The target is an acyl carrier protein from the bacterium Sphingobium, a small helical protein of the kind that carries growing acyl chains on a flexible arm. The sequence shown may be one domain of it.

Target sequence: MARGGDIGMADVAALFADVFGIPAETVESATSADDVGTWDSMGHLVLIQTIEERFRITLEMNEMFEIVDAGSALTVLQRHGASGHA

The binder is a nanobody, a single antibody domain that reaches its target mainly through three loops, CDR1, CDR2 and CDR3.

Starting binder sequence: QVQLQESGGGLVQPGGSLRLSCAASGFIKDIILMGWFRQAPGKEREFVAASFRIGGRTNYADSVKGRFTISTDNAKNTVYLQMNSLNSGDTAVYYCAARIMIPRPGGRKSLANYWGQGTQVTVSS

The predicted pose of the binder on its target:
């Protein structure tokens, strides 16, 4: 059972570490493709697929455009998992 | 500088068809996804269809499923929207949108969204 509203930056940092091969402790809200060499076209696709698989959600295409850094990824995840946010 | 150039809009009778095109040009490192949004008079912009460059994953708004088909010509950095069985509810300005990786100094890169100027589709009865 997914924990609603408890998705935080630690979850995003773990996601980024797995997808991009960077240390989780280096991930900040502003961490973006500018900062992450492995965040290329394939990396973005893997990120999207991993989000959907790990969190058992289906992202809307608007949300795939919205995800530009770790902070926006967190916002999208919280929208799907957090009560009253969408 | 990245630019998205739409074409193919116009006036069509109900039940008719149109094919929209959008070509991306400029200093592009990679294209992640391209697609279409539309905005009818007095309404908010809404998603229509999009396609990922790699893997070919496509998504459609419920209102266009079965009638619209998105496709790509990756060699031309171009996305198409084949619009069949058009009705008055499809009247809108259609905007191309793309998520594009551009190169930056020092071997860095930047990932951003880009929008076209829009092309008018009018279905008149």
């Amino acid at each position: 059972m997914a924990r609603g509203g408890d998705i935080g930056m630690a979850d995003v940092a773990a996601l980024f570490a797995d997808v991009f091969g960077i240390p989780a402790e280096t991930v900040e809200s502003a961490t973006s493709a500018d900062d992450v060499g492995t965040w290329d076209s394939m990396g973005h696709l893997v990120l999207i697929q991993t989000i959907e698989e790990r969190f058992r959600i289906t992202l809307e295409m608007n949300e795939m455009f919205e995800i530009v850094d770790a902070g926006s990824a967190l916002t999208v995840l919280q929208r799907h998992g957090a009560s009253g946010h969408a | 500088q990245v630019q998205l150039q739409e074409s193919g809009g116009g006036l069509v009778q109900p039940g008719g068809s149109l094919r929209l095109s959008c070509a991306a040009s400029g200093f592009i490192k990679d294209i992640i996804l391209m697609g279409w949004f539309r905005q009818a008079p007095g309404k908010e912009r809404e998603f229509v269809a999009a396609s990922f460059r790699i893997g070919g994953r496509t998504n459609y708004a419920d209102s266009v499923k079965g009638r619209f088909t998105i496709s790509t010509d990756n060699a031309k950095n171009t996305v198409y929207l084949q619009m069949n069985s058009l009705n008055s509810g499809d009247t809108a300005v259609y905007y191309c949108a793309a998520r594009i990786m551009i190169p930056r100094p020092g071997g860095r890169k930047s990932l951003a969204n880009y929008w076209g100027q829009g092309t008018q589709v009018t279905v008149s009865s």

Residue numbers count straight along each chain as shown. The site on the target combines helix and loop. Its greasy part is built from the target's L45, M61, M64 and F65, with V68 close by. Beside it lies a more polar stretch, A33 to S41, where W39 sits among the acids D34, D35 and D40. In the starting model, the binder's L33, F37 and F47 cover the greasy part, while K109 and L111 in CDR3 reach the stretch around W39. Every pose and every outcome below is a structure prediction model's opinion of the interface; nothing here was measured in a laboratory.

Each step edits the best design so far, called the parent. The first parent is the starting binder.

The first step is A97N, in CDR3. In the parent, A97 is a small side chain resting against the target's F65. It is the A97N variant whose binding is assessed here, and that binding is predicted to be weaker than the parent's. The parent stays. The model offers no trustworthy placement for N97, so its contacts can't be read. A likely reason is that a larger, polar amide suits the face of F65 less well than a small methyl group.

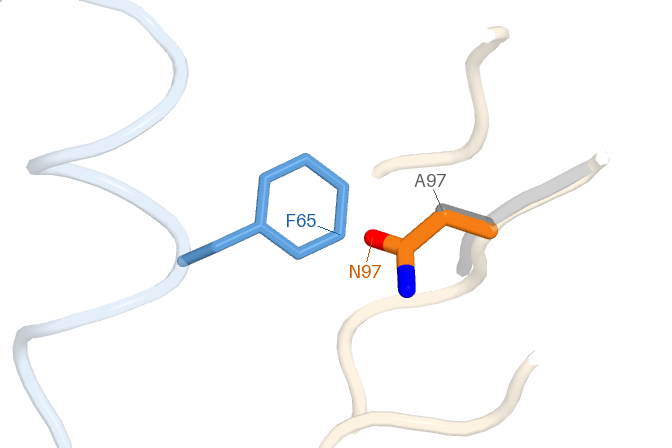
A97N laid onto the parent's pose, with the old side chain in gray, the new one in orange and the target's F65 in blue. Each close-up shows one of several predicted models, with close polar atoms joined by dashes; the text follows the consensus of the predictions, so the two can differ.

Next comes F52Y, in CDR2. The parent's F52 lies on the target's L45, M61 and M64. The F52Y variant's predicted grip on the target is about as tight as before, so the parent is unchanged. Y52 keeps only the contact with M64. Tyrosine is still a large aromatic, differing by one hydroxyl, and the even result suggests that the fit at this position is not exacting.

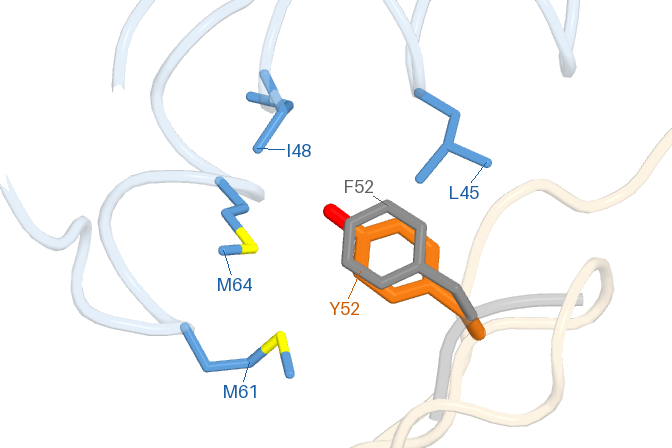
F52Y beside the target's L45, I48, M61 and M64.

The following step is D30N, in CDR1. D30 sits against the target's S41. Against the target, the D30N variant is predicted to perform worse than the parent, which is kept. N30 has no reliable modelled position. Asparagine is almost the same size as aspartate but carries no charge, so the negative charge itself probably matters beside S41.

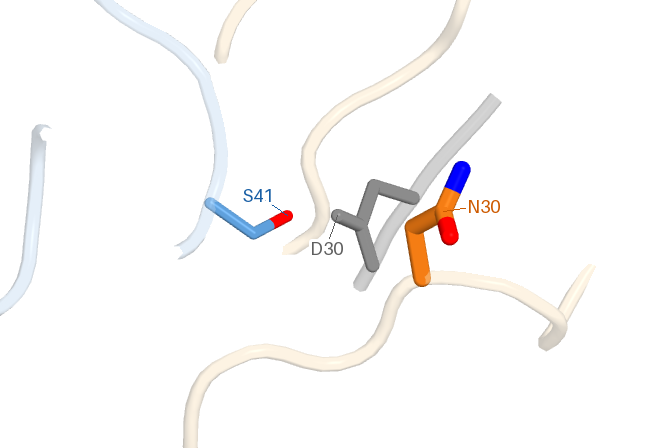
D30N beside the target's S41.

L111D turns to the far end of CDR3, where the parent's L111 packs against the target's A33 and W39. It is the L111D variant being judged, and its binding is predicted to be weaker than the parent's. The parent stays. The pose around D111 is too uncertain to interpret. The plain inference is that a charged side chain is a poor replacement for a greasy one against W39, all the more so with the target's own acids nearby.

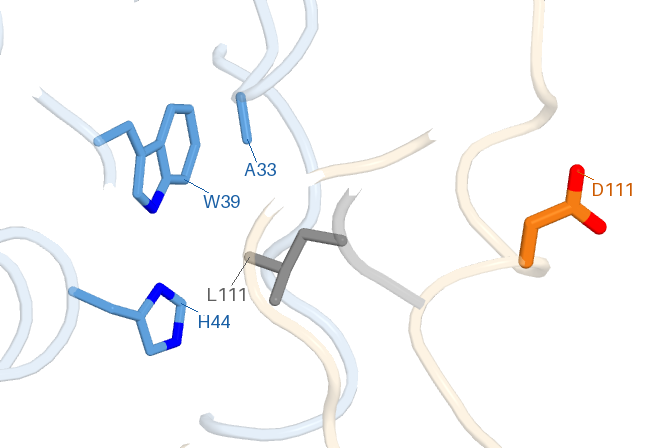
L111D laid onto the parent's pose, beside the target's A33, W39 and H44.

In R57Y the edit returns to CDR2. R57 forms a salt bridge with the target's E52, outside the main greasy patch. The predicted grip of the R57Y variant is neither clearly tighter nor clearly looser, and the parent is retained. Y57 gives up the salt bridge for a glancing touch on M64. Elsewhere, L33 loses M61 and K109 loses its hydrogen bond to the backbone of A33. That these losses cost so little suggests the salt bridge adds little overall, or that the tyrosine makes up for it.

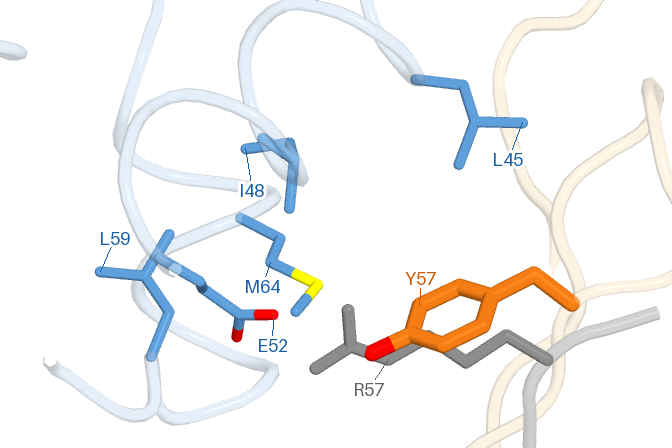
R57Y beside the target's L45, I48, E52, L59 and M64.

M101F is an edit in CDR3, where M101 packs on the target's A33 and D40. Against the target, the M101F variant is predicted to do better than the parent, and it becomes the new parent. F101 keeps both contacts and adds W39, while L33 drops its contact with M61. A broad aromatic ring probably covers the surface around W39 better than a thin, flexible methionine.

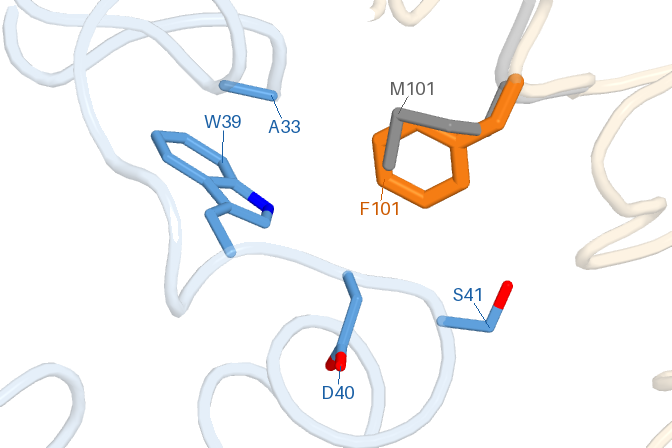
M101F beside the target's A33, W39, D40 and S41.

With F101 in place, the next edit is I54G, in CDR2. I54 packs on the target's S41, M42 and L45. The I54G variant is the one assessed, and its predicted binding is weaker than the parent's, so the parent stands. No dependable contacts are modelled for G54. Glycine has no side chain with which to fill the space isoleucine occupied, which is probably enough to explain the loss.

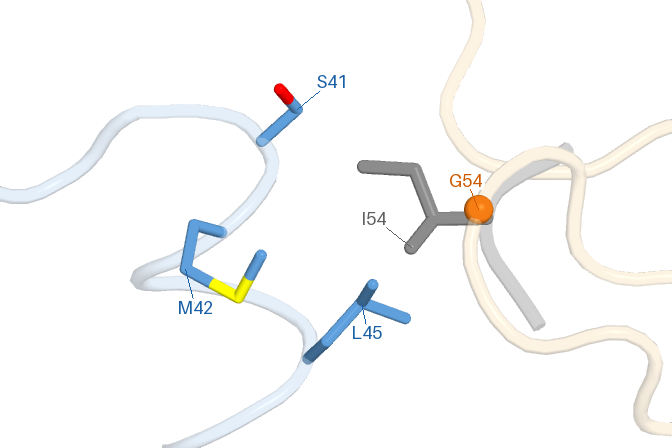
I54G beside the target's S41, M42 and L45.

F52M revisits a position already tried. In the current parent, F52 touches the target's L45 and M64. The F52M variant's hold on the target is predicted to be on par with the parent's, and the parent doesn't change. M52 packs on the same two residues, while L33 regains M61 and R99 gains V68. Methionine is greasy but not aromatic, so position 52 seems not to depend on a ring.

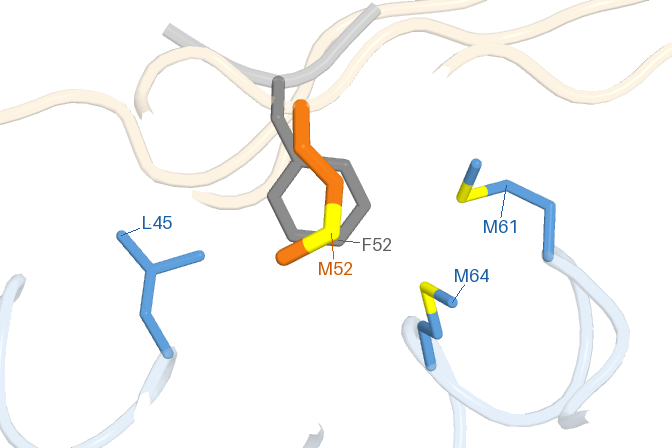
F52M beside the target's L45, M61 and M64.

The next step is N113L, near the end of CDR3. N113 packs on the target's F65 and its side chain hydrogen-bonds to that residue's backbone. Against the target, the N113L variant is predicted to outperform the parent, and it is carried forward. L113 gives up the hydrogen bond but still packs on F65. Around it, A50 gains F65 and R99 gains V68, while I54 loses L45 and R99 loses a hydrogen bond to the backbone of I67. A greasy side chain against F65 appears to be worth more here than the hydrogen bond.

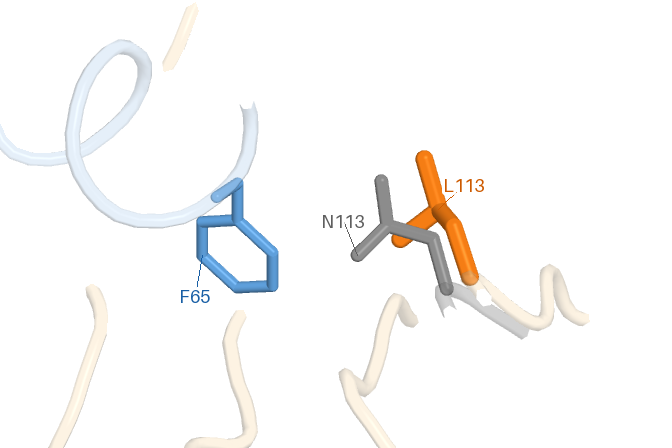
N113L beside the target's F65.

Now two edits come together, F101M/K109S, both in CDR3. F101 packs on the target's A33, W39 and D40, and K109's side chain hydrogen-bonds to the backbone of A33 and V36. The double variant is predicted to bind far more weakly than the parent, which stays. M101 keeps only D40, and S109 just grazes A33 and D34. Serine is too short to replace lysine's reach, which may account for part of the drop. The pair can't be separated here, although M101F alone was predicted to help in an earlier parent.

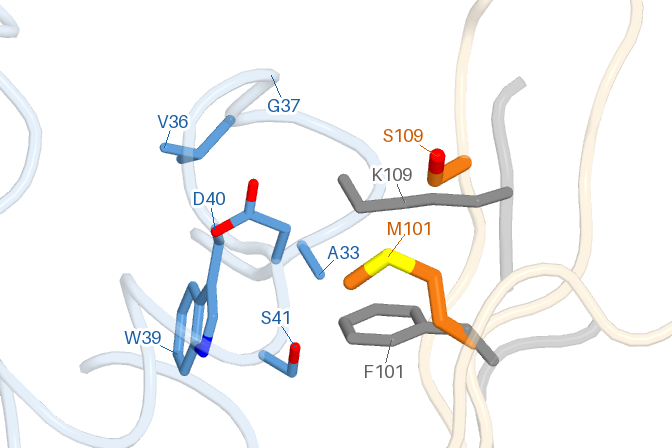
F101M/K109S beside the target's A33, V36, G37, W39, D40 and S41.

G35V/S110N is another pair. G35, at the end of CDR1, lightly touches the target's F65, and S110, in CDR3, lightly touches D34. The predicted grip of this variant is much looser than before, and the parent is kept. Neither new residue is placed with confidence, so the contacts don't explain the fall. Valine may crowd a spot that had no side chain at all, but nothing here shows which edit does the harm.

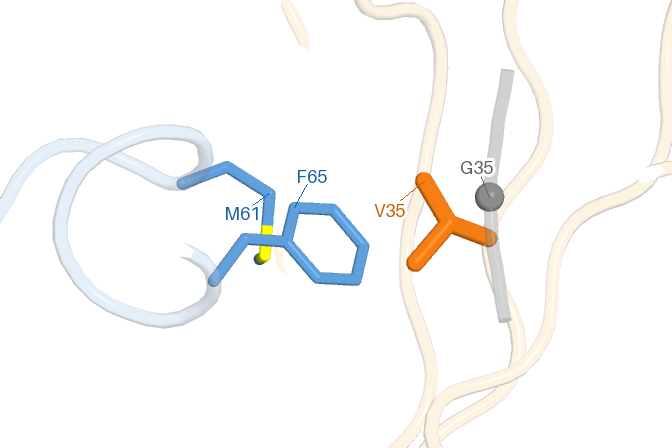
The G35V edit beside the target's M61 and F65.

D30H/F101I joins CDR1 and CDR3. D30 hydrogen-bonds to the target's S41, and F101 packs on A33, W39 and D40. Against the target, this variant is predicted to perform far worse than the parent, so the parent remains. The model is unsure where either new side chain goes. Histidine lacks aspartate's negative charge and isoleucine lacks a ring; either loss could contribute, and their shares are unknown.

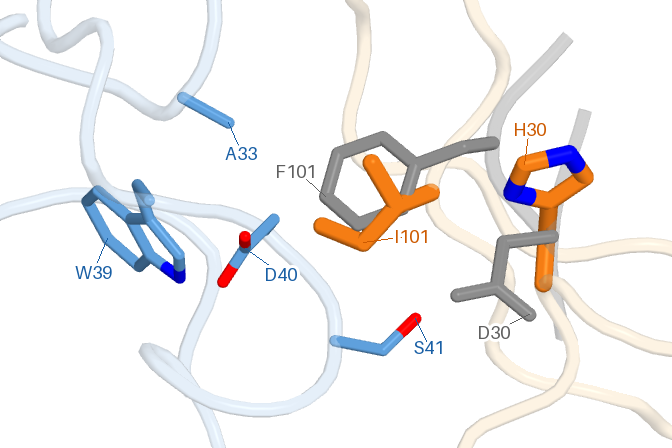
D30H/F101I beside the target's A33, W39, D40 and S41.

R99L is an edit in the middle of CDR3. R99 packs on the target's F65 and V68, and its side chain hydrogen-bonds to the backbone of F65. It is the R99L variant whose binding is assessed, and that binding is predicted to be stronger than the parent's. It becomes the new parent. L99 packs on H44 instead. Elsewhere, R108 gains packing and a salt bridge with D34, K109 gains A33, and R57 loses M64. An uncharged side chain probably sits more easily in this largely greasy surrounding.

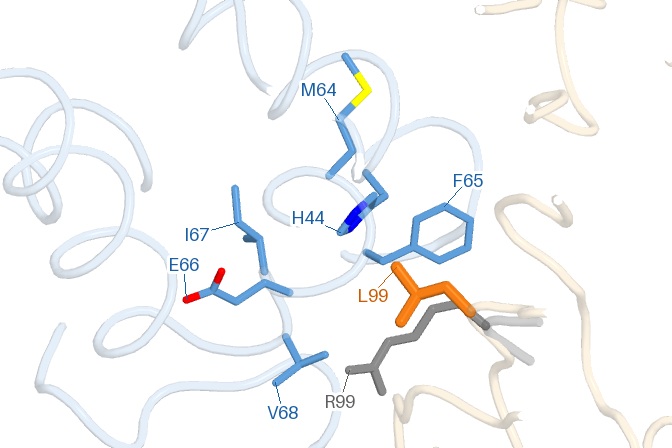
R99L beside the target's H44, M64, F65, E66, I67 and V68.

L99F tests the same position from the new parent, in which L99 packs on the target's H44. The L99F variant's predicted grip is far looser than before, and the parent stays. Yet F99 touches more, packing on H44, F65 and V68, and I32 and A50 also gain contacts, with S41 and M61. Against that, A97 loses F65, R108 loses its packing on D34 and K109 loses A33. The contact list doesn't account for so large a drop; the bulk of the ring may disturb its neighbors.

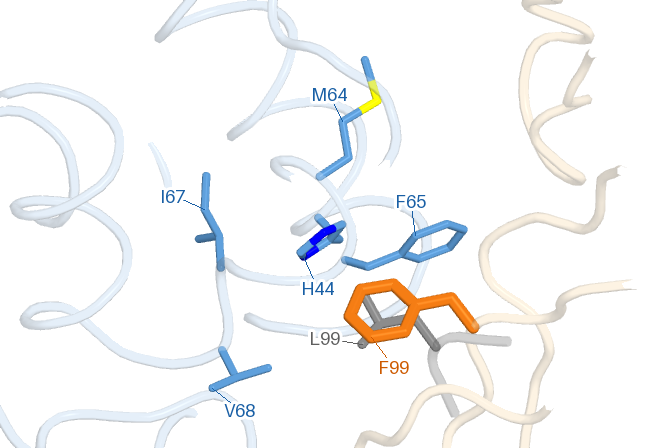
L99F beside the target's H44, M64, F65, I67 and V68.

L99I keeps to that position, again starting from L99 and its contact with H44. Against the target, the L99I variant is predicted to perform about as well as the parent, which is retained. I99 packs on F65 rather than H44. Leucine and isoleucine are equally greasy and equal in size, which fits the even result.

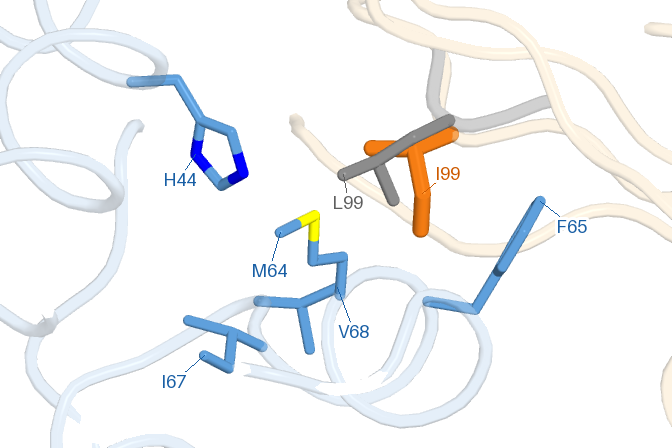
L99I beside the target's H44, M64, F65, I67 and V68.

F52K/N59Q pairs two edits in CDR2. F52 packs on the target's L45 and M64, and N59 packs on M61. This variant is predicted to bind more strongly than the parent, and it replaces it. K52 packs on M61. Q59 also packs there, and its side chain hydrogen-bonds to E60 and to the backbone of M61. L33 gains M64, A50 gains M61 and F47 trades M61 for N62, while I54 loses S41 and M42. Glutamine's extra length may help it reach these polar partners, but the gain belongs to the pair, since neither edit is tested alone.

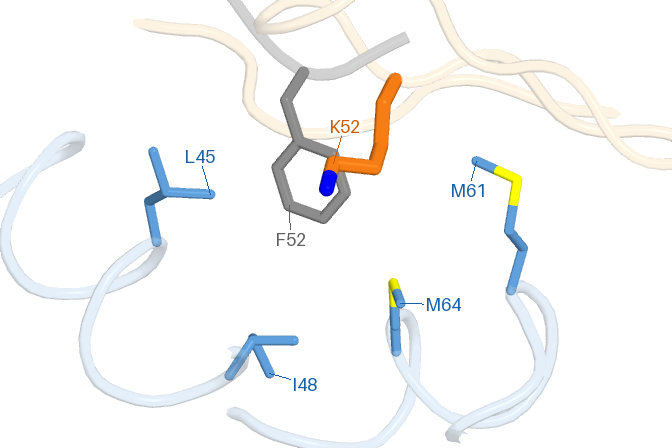
The F52K edit beside the target's L45, I48, M61 and M64.

That variant is the overall best. It carries M101F, N113L, R99L, F52K and N59Q, and is predicted to bind far better than the starting binder.

Final binder sequence: QVQLQESGGGLVQPGGSLRLSCAASGFIKDIILMGWFRQAPGKEREFVAASKRIGGRTQYADSVKGRFTISTDNAKNTVYLQMNSLNSGDTAVYYCAALIFIPRPGGRKSLALYWGQGTQVTVSS

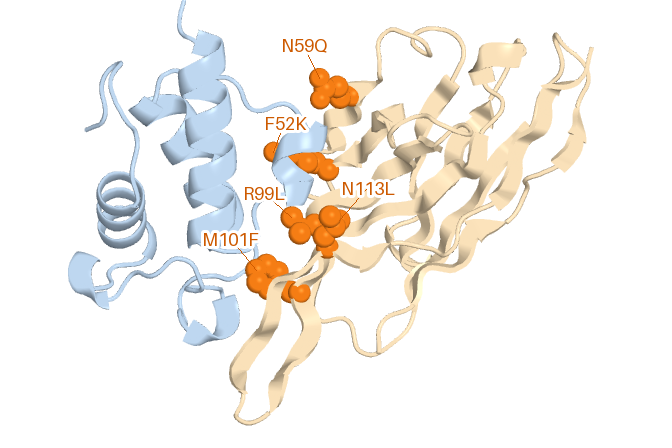
The whole final complex, with the target in pale blue, the binder in pale orange and the side chains that differ from the start as orange spheres.

What does this target want from a binder? Around the target's F65, the predictions favor greasy side chains of the right size: a small one at 97, leucine at 113, and leucine or isoleucine at 99, where phenylalanine is predicted to be far too costly. L33 and F37 also pack on F65 in the final model, though neither was tested.

Around W39, they favor phenylalanine at 101 and a greasy residue at 111, where an acid is predicted to hurt. K109 bridges this stretch, with side-chain hydrogen bonds to the backbone of V36, G37 and W39. Keeping it looks prudent, though its loss was tried only alongside another edit. R104 and R108 form modelled salt bridges with D34, a sensible match of charge that was never tested directly.

Near S41, the predictions favor aspartate at 30 and a real side chain, such as isoleucine, at 54. Position 52 is forgiving: tyrosine and methionine do about as well as phenylalanine, and lysine is acceptable at least beside Q59. That glutamine, with its link to E60, is promising but unproven by itself. The salt bridge from R57 seems dispensable.

The things to avoid are polar groups pressed against F65, charge against W39, and excess bulk at 99. Changing G35 and S110 together is also predicted to be very damaging, for reasons the model leaves open.